A tryptophan, set in a loop between a proline and a phenylalanine, is the most distinctive residue of this site on bacterial 2-amino-4-hydroxy-6-hydroxymethyldihydropteridine pyrophosphokinase. The binder is an antibody Fv. All structures and binding outcomes here are computed, with no measurement behind them.

Target sequence: MKRQVIVAVVYLSIGSNMDDPEGSVAGAIGEILKDEGVELIGQGGYYETEPQGKLDQPWFVNTAVALKVDFSAGAALDKIKEIENKMGRKRSVKWGPRKIDIDIIFYDDLIVDTADLKIPHPLAAERRFVLRPLKDIDPDLTHPQLGKTVSELLNEIPEGRQRMRKIEAP

Starting Fv: VH: EVQLEQSGAELMKPGASVKISCKATGYIVTDFQMEWIKQRPGHSLEWIGEIDIEEGETYYNEKVKGKVTFTADASSNTAYMQLSSLTSEDSAVYYCARLTQLSAYWGQGTTLTVSS VL: DIELTQSPATLSVTPGDSVSLSCRASQSVVNMFHWYQQKSHESPRLLIKYATKLDSGIPSRFSGSGSGTDFTLSINSVETEDFGVYFCQQLQSSPTTFGGGTKLDIK

Modelled complex:
């Protein structure tokens, strides 16, 4: 009996602002890459980024990865949640400090809008900390709903908003 | 390794303009934001602003808005700060820097003296 | 803007003394906070990052403590090379700001 072969490209946004945020982000990538169904095909730069919402918290470190995967978008979500739980995600306050936060931004050109999964990520097009590392991977990466590249979307964010700085990779 | 080399001291008259350079070695200047800092004698360090050279975005301290312009030249790996309409209050040492939560690299400073 | 108030303005000590320098922020900066040393005619040198972490190559006689609004730089057994001015910096809010400095002088 022949199984369907899945080959898809998934783009993840990864962030942390607790403990050792650079080490936490790199560690999460290490956990992701333990899966035999995952191949790293691109990675963005690391950035210090201004917190959104609650401003009385440390700045985040953010990056992005492009992964070639052999599993569905739903399976990707399940695997991500497992890694977040393993790495001690805490929900003491909404918008508060996070050990690790992993979001699916794109899964090929797929559009998913269910209660449990939204792809493309609904806020990605408005977030500099998502778009800038994705531009490092592929400036021509195109949002399947908006028809705009990550470069174009990034340029639409008002100057002086959502401050960030590129840092050395850990 | 990473070094920021600034242009030499400047003696200027009031009302003139000056352009201070900051040449990066040990990294590609477009890879990281460049910050500019002012230090007047007897005063604290004052952040002037920063330029994201890759994106061409500039962020200025409101206190210096209209006084300062940041530019860069990727081919020479050099950032620039231009000060206009100079007054004696602009007499200071000016630093370029690459500042993060993890690292700090400072230029050697450029002394600007504005006197009639 | 977040104001950083350093105290004392000047501190005169003999080599071998231990000292503490204070920096107070007008609002919380959590731990987005650095300490610098600046010697005469030199650019600032990073000593302490994230309020408590020694930068590479900084002697262990330097230490930082505090979070939120109250920060302390400690020097255990001051050496002659430690004399100069010490600045604090916050990076939590734009614009980044610096304290007025504490001058560490030989007695």
């Amino acid at each position: 009996m022949k199984r369907q072969v899945i080959v898809a490209v998934v783009y993840l946004s990864i962030g942390s602002n607790m403990d050792d945020p650079e080490g936490s982000v790199a560690g999460a990538i290490g956990e992701i890459l333990k899966d035999e169904g995952v191949e790293l095909i691109g990675q963005g730069g690391y950035y210090e980024t201004e917190p959104q919402g609650k401003l009385d918290q440390p700045w985040f470190v953010n990056t992005a990865v492009a992964l070639k995967v052999d599993f569905s978008a739903g399976a990707a979500l399940d695997k991500i949640k497992e890694i977040e739980n393993k790495m001690g995600r805490k929900r003491s306050v909404k918008w508060g400090p996070r050990k690790i936060d992993i979001d699916i931004i794109f899964y090929d050109d797929l559009i998913v809008d269910t209660a449990d999964l939204k792809i493309p990520h609904p806020l990605a097009a408005e977030r500099r900390f998502v778009l800038r590392p994705l531009k490092d991977i592929d400036p021509d990466l195109t949002h399947p709903q908006l028809g705009k590249t990550v470069s174009e979307l990034l340029n639409e964010i008002p100057e002086g908003r959502q401050r960030m700085r590129k840092i050395e990779a850990p | 390794e990473v070094q920021l080399e600034q242009s030499g001291a400047e003696l200027m008259k009031p009302g003139a303009s000056v352009k201070i350079s900051c040449k990066a070695t040990g990294y590609i200047v477009t890879d990281f934001q460049m910050e500019w800092i002012k230090q007047r004698p007897g005063h604290s360090l004052e952040w002037i602003g920063e330029i994201d050279i890759e994106e061409g975005e500039t962020y200025y301290n409101e206190k210096v808005k209209g006084k300062v312009t940041f530019t860069a030249d990727a081919s020479s790996n050099t950032a620039y700060m231009q000060l206009s309409s100079l007054t004696s209050e602009d007499s200071a040492v000016y630093y370029c820097a690459r500042l993060t939560q993890l690292s700090a690299y400072w230029g050697q400073g450029t002394t600007l003296t504005v006197s009639s | 803007d977040i104001e950083l108030t350093q105290s004392p303005a000047t501190l005169s000590v003999t080599p071998g003394d231990s000292v503490s320098l204070s920096c107070r922020a007008s609002q919380s900066v959590v731990n987005m906070f650095h300490w610098y040393q600046q010697k005469s005619h030199e650019s600032p040198r990073l000593l302490i990052k994230y309020a408590t972490k020694l930068d590479s190559g900084i002697p262990s006689r330097f230490s930082g403590s505090g979070s939120g609004t109250d920060f302390t730089l400690s020097i255990n057994s001051v050496e002659t090379e430690d004399f100069g001015v010490y600045f604090c910096q916050q990076l939590q809010s734009s614009p980044t700001t610096f304290g007025g400095g504490t001058k560490l002088d030989i007695k």

Binder residues carry H: for the heavy chain or L: for the light chain, and target residues have no prefix. Numbering is sequential along each chain and follows no antibody scheme. Each mutant is made from, and compared with, the best design so far, called the parent sequence.

## Mutant 1: H:32

The change is F to L at position H:32, in CDR-H1. The starting Fv has no reliably modelled pose, so its contacts are unknown. Predicted affinity class: compromised. The mutant cannot be placed either, leaving the loss unexplained.

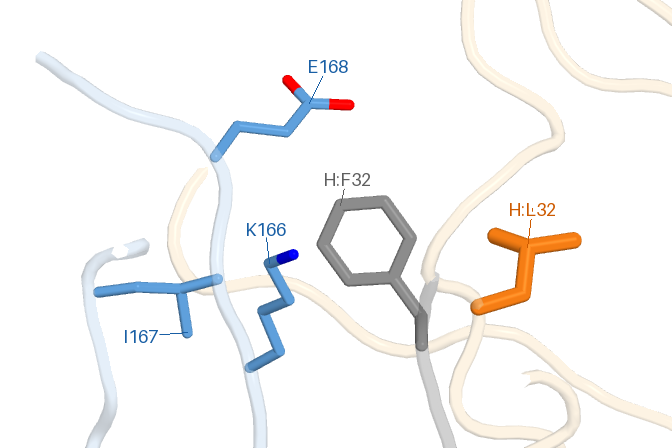
F to L at position H:32, with the old side chain gray, the new one orange and target residues K166, I167 and E168 blue. Each close-up shows one of several predicted models, with close polar atoms joined by dashes; some don't hold up in repeat predictions, and the text doesn't count them.

## Mutant 2: L:92

Q to W at position L:92 replaces a CDR-L3 amide, whose partners are unknown, with a bulky ring. This mutant seems, by prediction, to bind less strongly than the parent sequence. No dependable structure shows why.

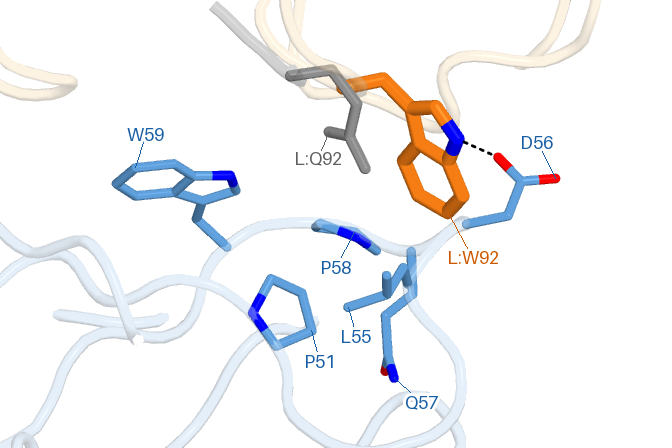
Q to W at position L:92, with target residues P51 and L55 through W59.

## Mutant 3: H:32

F to Y at position H:32 adds a hydroxyl to the still unplaced ring. Predicted binding after the change is weaker. The pose remains uncertain, and the starting sequence stays the parent.

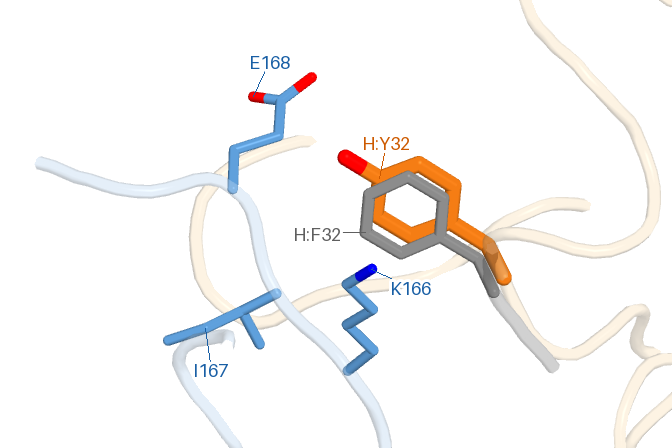
F to Y at position H:32, with target residues K166, I167 and E168.

## Mutant 4: H:100

T to N at position H:100 alters a CDR-H3 residue with no assignable contacts. Owing to this change, the modelled complex strengthens greatly, and the mutant becomes the parent sequence.

A credible pose now emerges. H:N100 lies against I167 and hydrogen bonds to E168 and the K166 backbone. Its amide, both donor and acceptor, probably fastens this stretch in a way the shorter, branched threonine cannot.

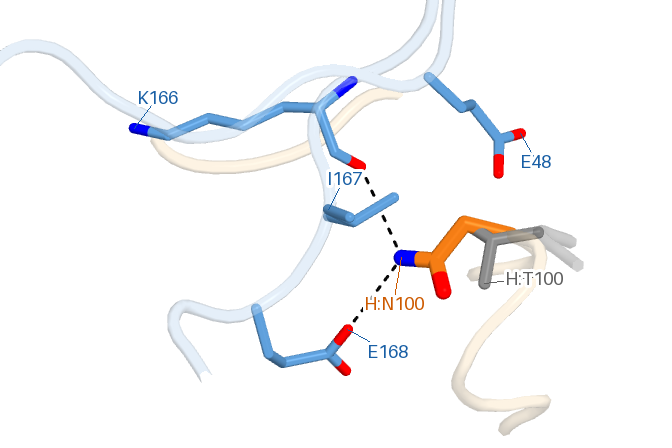
T to N at position H:100, with target residues E48, K166, I167 and E168.

## Mutant 5: H:32

F to Y at position H:32 recurs in the new parent sequence, where the phenylalanine rests on K166, I167 and E168. Once tyrosine is in place, affinity is expected to be far lower. The pose becomes unreliable, so contacts cannot explain the drop.

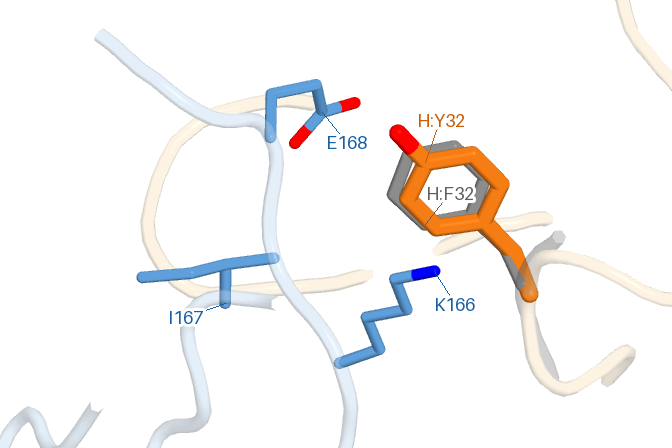
F to Y at position H:32, beside target residues K166, I167 and E168.

## Mutant 6: H:35

E to R at position H:35 reverses the charge of a CDR-H1 residue that grazes R165. Predicted affinity class: severely compromised. No trustworthy pose remains, but repulsion between the new arginine and R165 is a plausible cause.

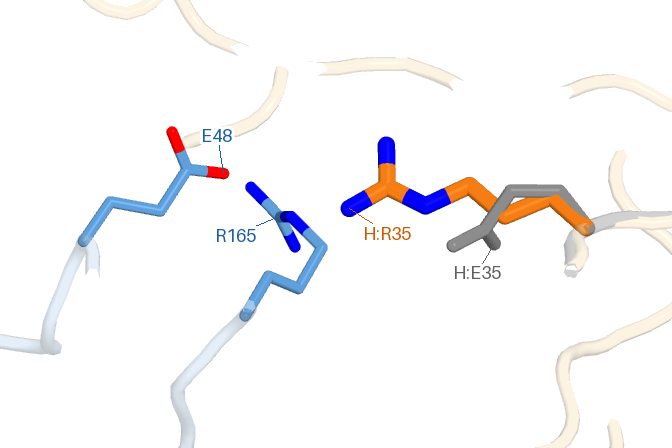
E to R at position H:35, with the mutant laid onto the parent's pose near target residues E48 and R165.

## Mutant 7: H:102

L to R at position H:102 replaces a CDR-H3 leucine lying against E22 and I167. The modelled mutant appears to bind less strongly than the parent sequence.

Arginine keeps both contacts, adding a salt bridge to E22 and a hydrogen bond to the E168 backbone. Stripping water from a charge beside nonpolar I167 may cost more than these bonds repay.

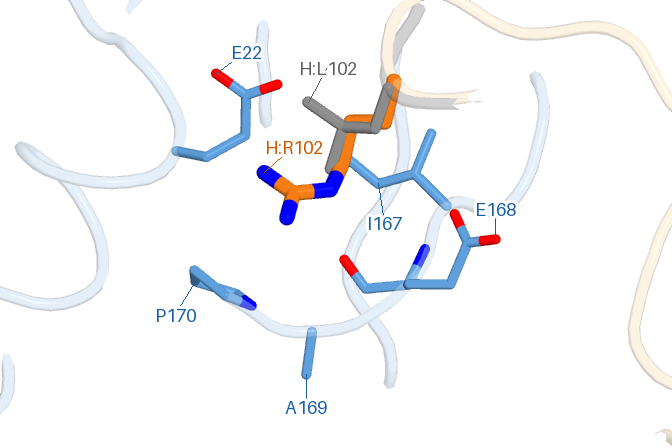
L to R at position H:102, with target residues E22, I167 and E168.

## Mutant 8: H:101

Q to R at position H:101 affects the neighbouring glutamine, which touches E48 and hydrogen bonds to it through both side chain and backbone. Computed binding after the change is stronger, and the arginine is carried forward.

H:R101 keeps the backbone bond and packing at E48, reaches V61 and I167, and forms a salt bridge with E22, although H:Q33 loses a bond to the K166 backbone. The longer side chain probably helps by covering more surface.

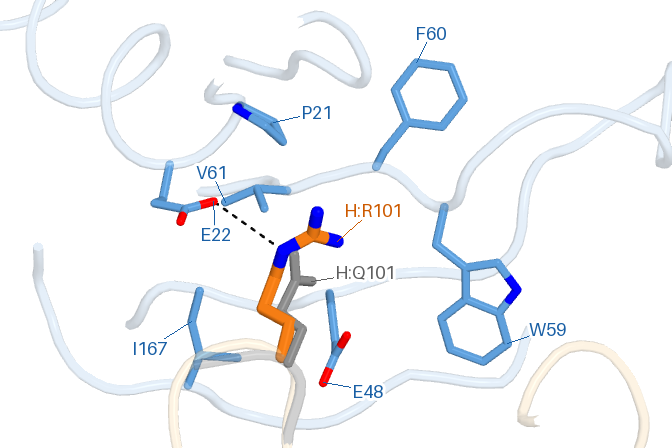
Q to R at position H:101, with target residues E22, E48, V61 and I167.

## Mutant 9: H:50, H:100 and L:50

This mutant combines E to I at position H:50, N to S at position H:100 and Y to W at position L:50. In CDR-H2, H:E50 pairs with R163. H:N100 touches R165 and I167 while bonding to K166 and E168, and L:Y50 in CDR-L2 brushes E48.

Owing to these changes, the predicted complex weakens sharply, and its pose is no longer dependable. Losing the salt bridge and the asparagine's bonds may both matter, but no single change can be blamed.

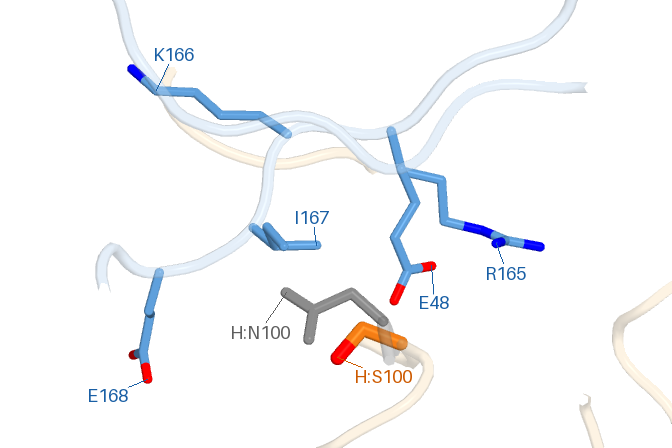
N to S at position H:100, with target residues E48 and R165 through E168.

## Mutant 10: H:31, H:33 and L:30

The changes are D to E at position H:31, Q to N at position H:33 and V to F at position L:30. In CDR-H1, H:D31 skims K166 and H:Q33 leans on R165. In CDR-L1, L:V30 covers D56, Q57 and P58. With all three in the sequence, expected affinity is higher, and all are kept.

H:N33 adds a hydrogen bond to the M164 backbone, while the other two retain their partners. Elsewhere, H:E50 gains a salt bridge to R165 and L:Q92 loses its bond to the L55 backbone. The new polar contacts or the broader ring could each contribute.

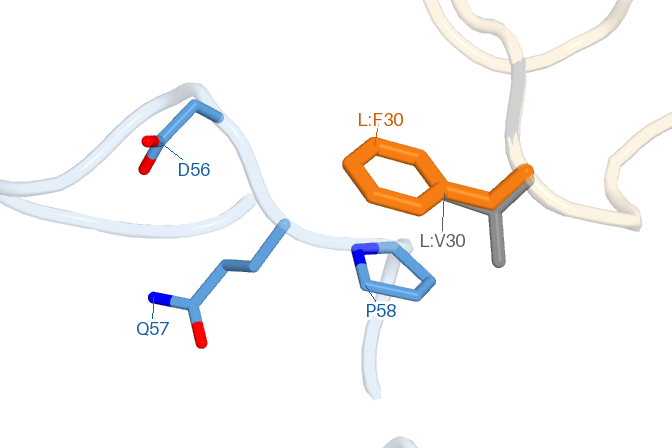
V to F at position L:30, with the old binder laid onto the new pose near target residues D56, Q57 and P58.

## Mutant 11: L:53

K to R at position L:53 replaces a CDR-L2 lysine with no lasting target contact. Predicted affinity class: essentially unaltered. The parent sequence stays.

Arginine forms salt bridges with D20 and E22, while H:E50 settles against R165 and H:E57 against E159. Competition from water may leave the new charge pairs with little net value.

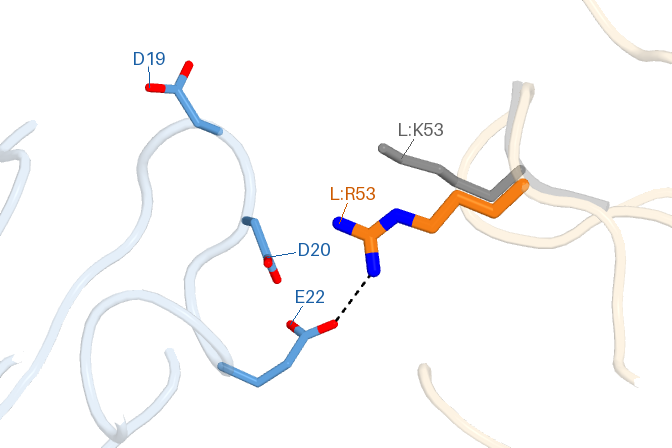
K to R at position L:53, with target residues D19, D20 and E22.

## Mutant 12: H:32, H:57 and H:101

F to Y at position H:32 joins E to I at position H:57 and R to N at position H:101. H:F32 lies along K166 to E168, H:E57 in CDR-H2 pairs with R128, and H:R101 bonds to E48 while covering V61 and I167. By computation, the mutant seems to bind less strongly than the parent sequence.

Tyrosine preserves the ring's contacts, and isoleucine gives up the salt bridge and touches E159. H:N101 keeps I167 and bonds to E22 and the E168 backbone, but leaves E48 and V61. H:L102 loses E22 and I167, while L:Y50 gains a bond to E48. Lost packing and charge pairs are likely causes, though their effects cannot be separated.

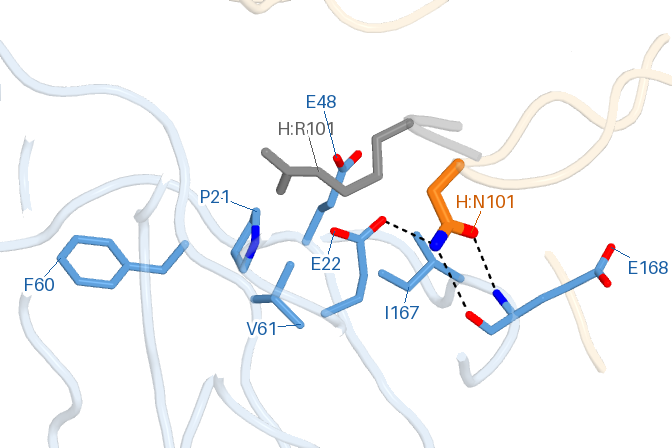
R to N at position H:101, with target residues E22, E48, V61, I167 and E168.

## Mutant 13: H:32, L:94 and L:96

F to Y at position H:32 now accompanies S to I at position L:94 and T to E at position L:96, both in CDR-L3. H:F32 contacts K166 to E168, L:S94 hydrogen bonds to R163, and L:T96 has no consistent partner. Predicted binding after these changes is stronger, giving a new parent sequence.

L:E96 forms salt bridges with R163 and R165, L:I94 rests against R163, and H:Y32 keeps K166 and I167. H:E57 gains a bond to the G160 backbone, and L:K53 pairs with E22. Salt bridges from H:E35 to R165 and H:E54 to R132 disappear, as does the contact of H:L102 with E168. The new acid between two arginines is an attractive explanation, but no mutant isolates it.

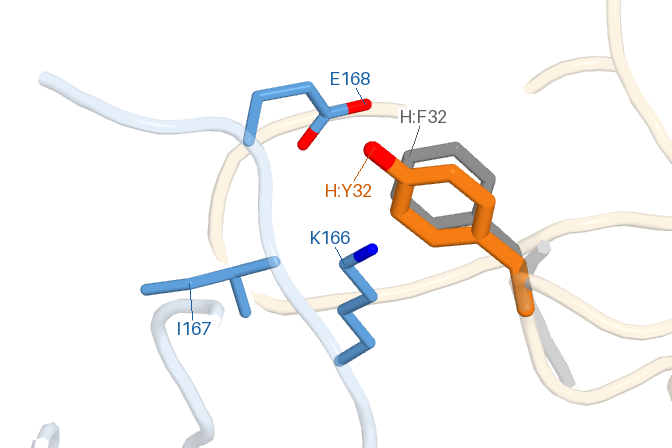
F to Y at position H:32, shown with target residues K166, I167 and E168.

## Mutant 14: H:101

R to Y at position H:101 removes an arginine that pairs with E22 and E48, bonds to the W59 backbone and covers E48, V61 and I167. After this change, the modelled complex stays about as strong as before, so arginine is retained.

Tyrosine preserves the packing and the main-chain bond to E48, and bonds to the E22 backbone. The arginine's salt bridges vanish, along with that from L:K53 to E22. Reach and bulk therefore seem more important here than charge.

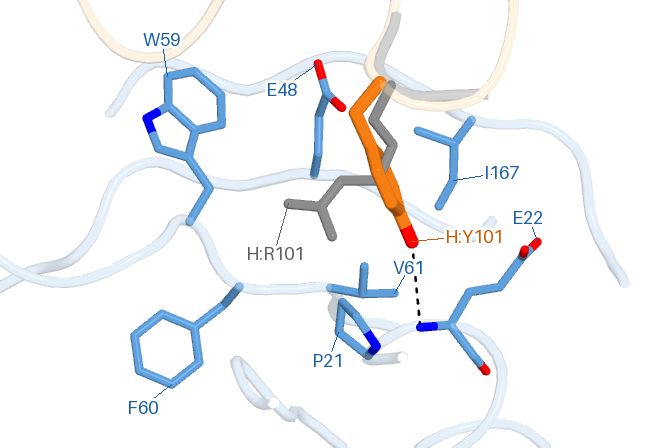
R to Y at position H:101, with target residues E22, E48, W59, V61 and I167.

## Mutant 15: H:33

N to L at position H:33 replaces the amide that bonds to the M164 backbone and touches R165. Once leucine is present, affinity is predicted to be lower.

Leucine still touches R165, but the hydrogen bond is gone, as is the salt bridge from H:E50 to R165. Since the side chains are similar in shape, polarity probably makes the difference.

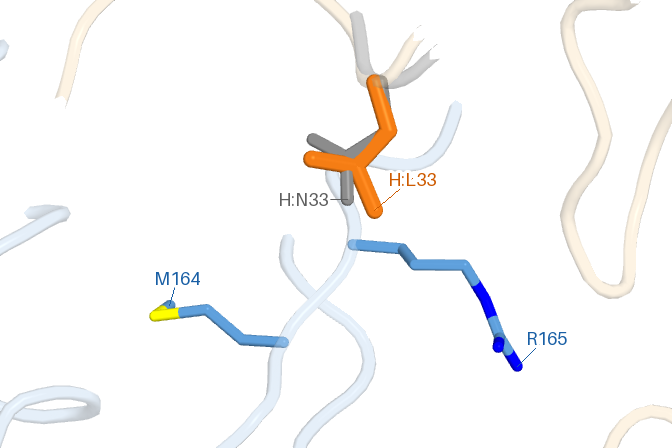
N to L at position H:33, with target residues M164 and R165.

## What the predictions favor

Mutant 13 is the best design, with a confidently modelled interface and far stronger predicted binding than the start. It carries H:E31, H:Y32, H:N33, H:N100, H:R101, L:F30, L:I94 and L:E96.

Final Fv: VH: EVQLEQSGAELMKPGASVKISCKATGYIVTEYNMEWIKQRPGHSLEWIGEIDIEEGETYYNEKVKGKVTFTADASSNTAYMQLSSLTSEDSAVYYCARLNRLSAYWGQGTTLTVSS VL: DIELTQSPATLSVTPGDSVSLSCRASQSVFNMFHWYQQKSHESPRLLIKYATKLDSGIPSRFSGSGSGTDFTLSINSVETEDFGVYFCQQLQSIPETFGGGTKLDIK

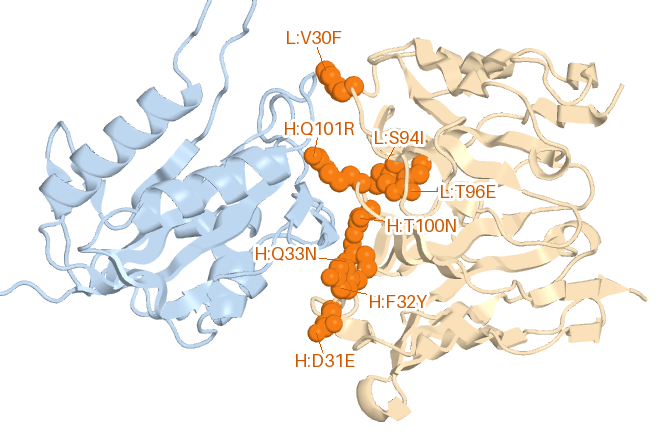
The whole final complex, with the target pale blue, the binder pale orange and side chains that differ from the start as orange spheres.

The predictions favor short amides facing the target backbone, most clearly asparagine at H:100 for K166 and also at H:33 for M164. They favor a large side chain at H:101, arginine or tyrosine, spanning E48, V61 and I167, with leucine beside it at H:102. In the best design, acids at H:50 and L:96 meet R163 and R165, while H:E55 and H:E57 meet R132, K135 and R128. Aromatic rings at H:32 and L:30 cover K166 and I167 and the D56 to P58 loop, respectively.

The predictions argue against arginine at H:35 or H:102 and leucine at H:32 or H:33. Tyrosine at H:32 is unfavorable as a lone change and may simply be tolerated in the best design. Extra salt bridges to D20 and E22 bring no dependable predicted gain, so close packing and backbone hydrogen bonds should not be traded for them.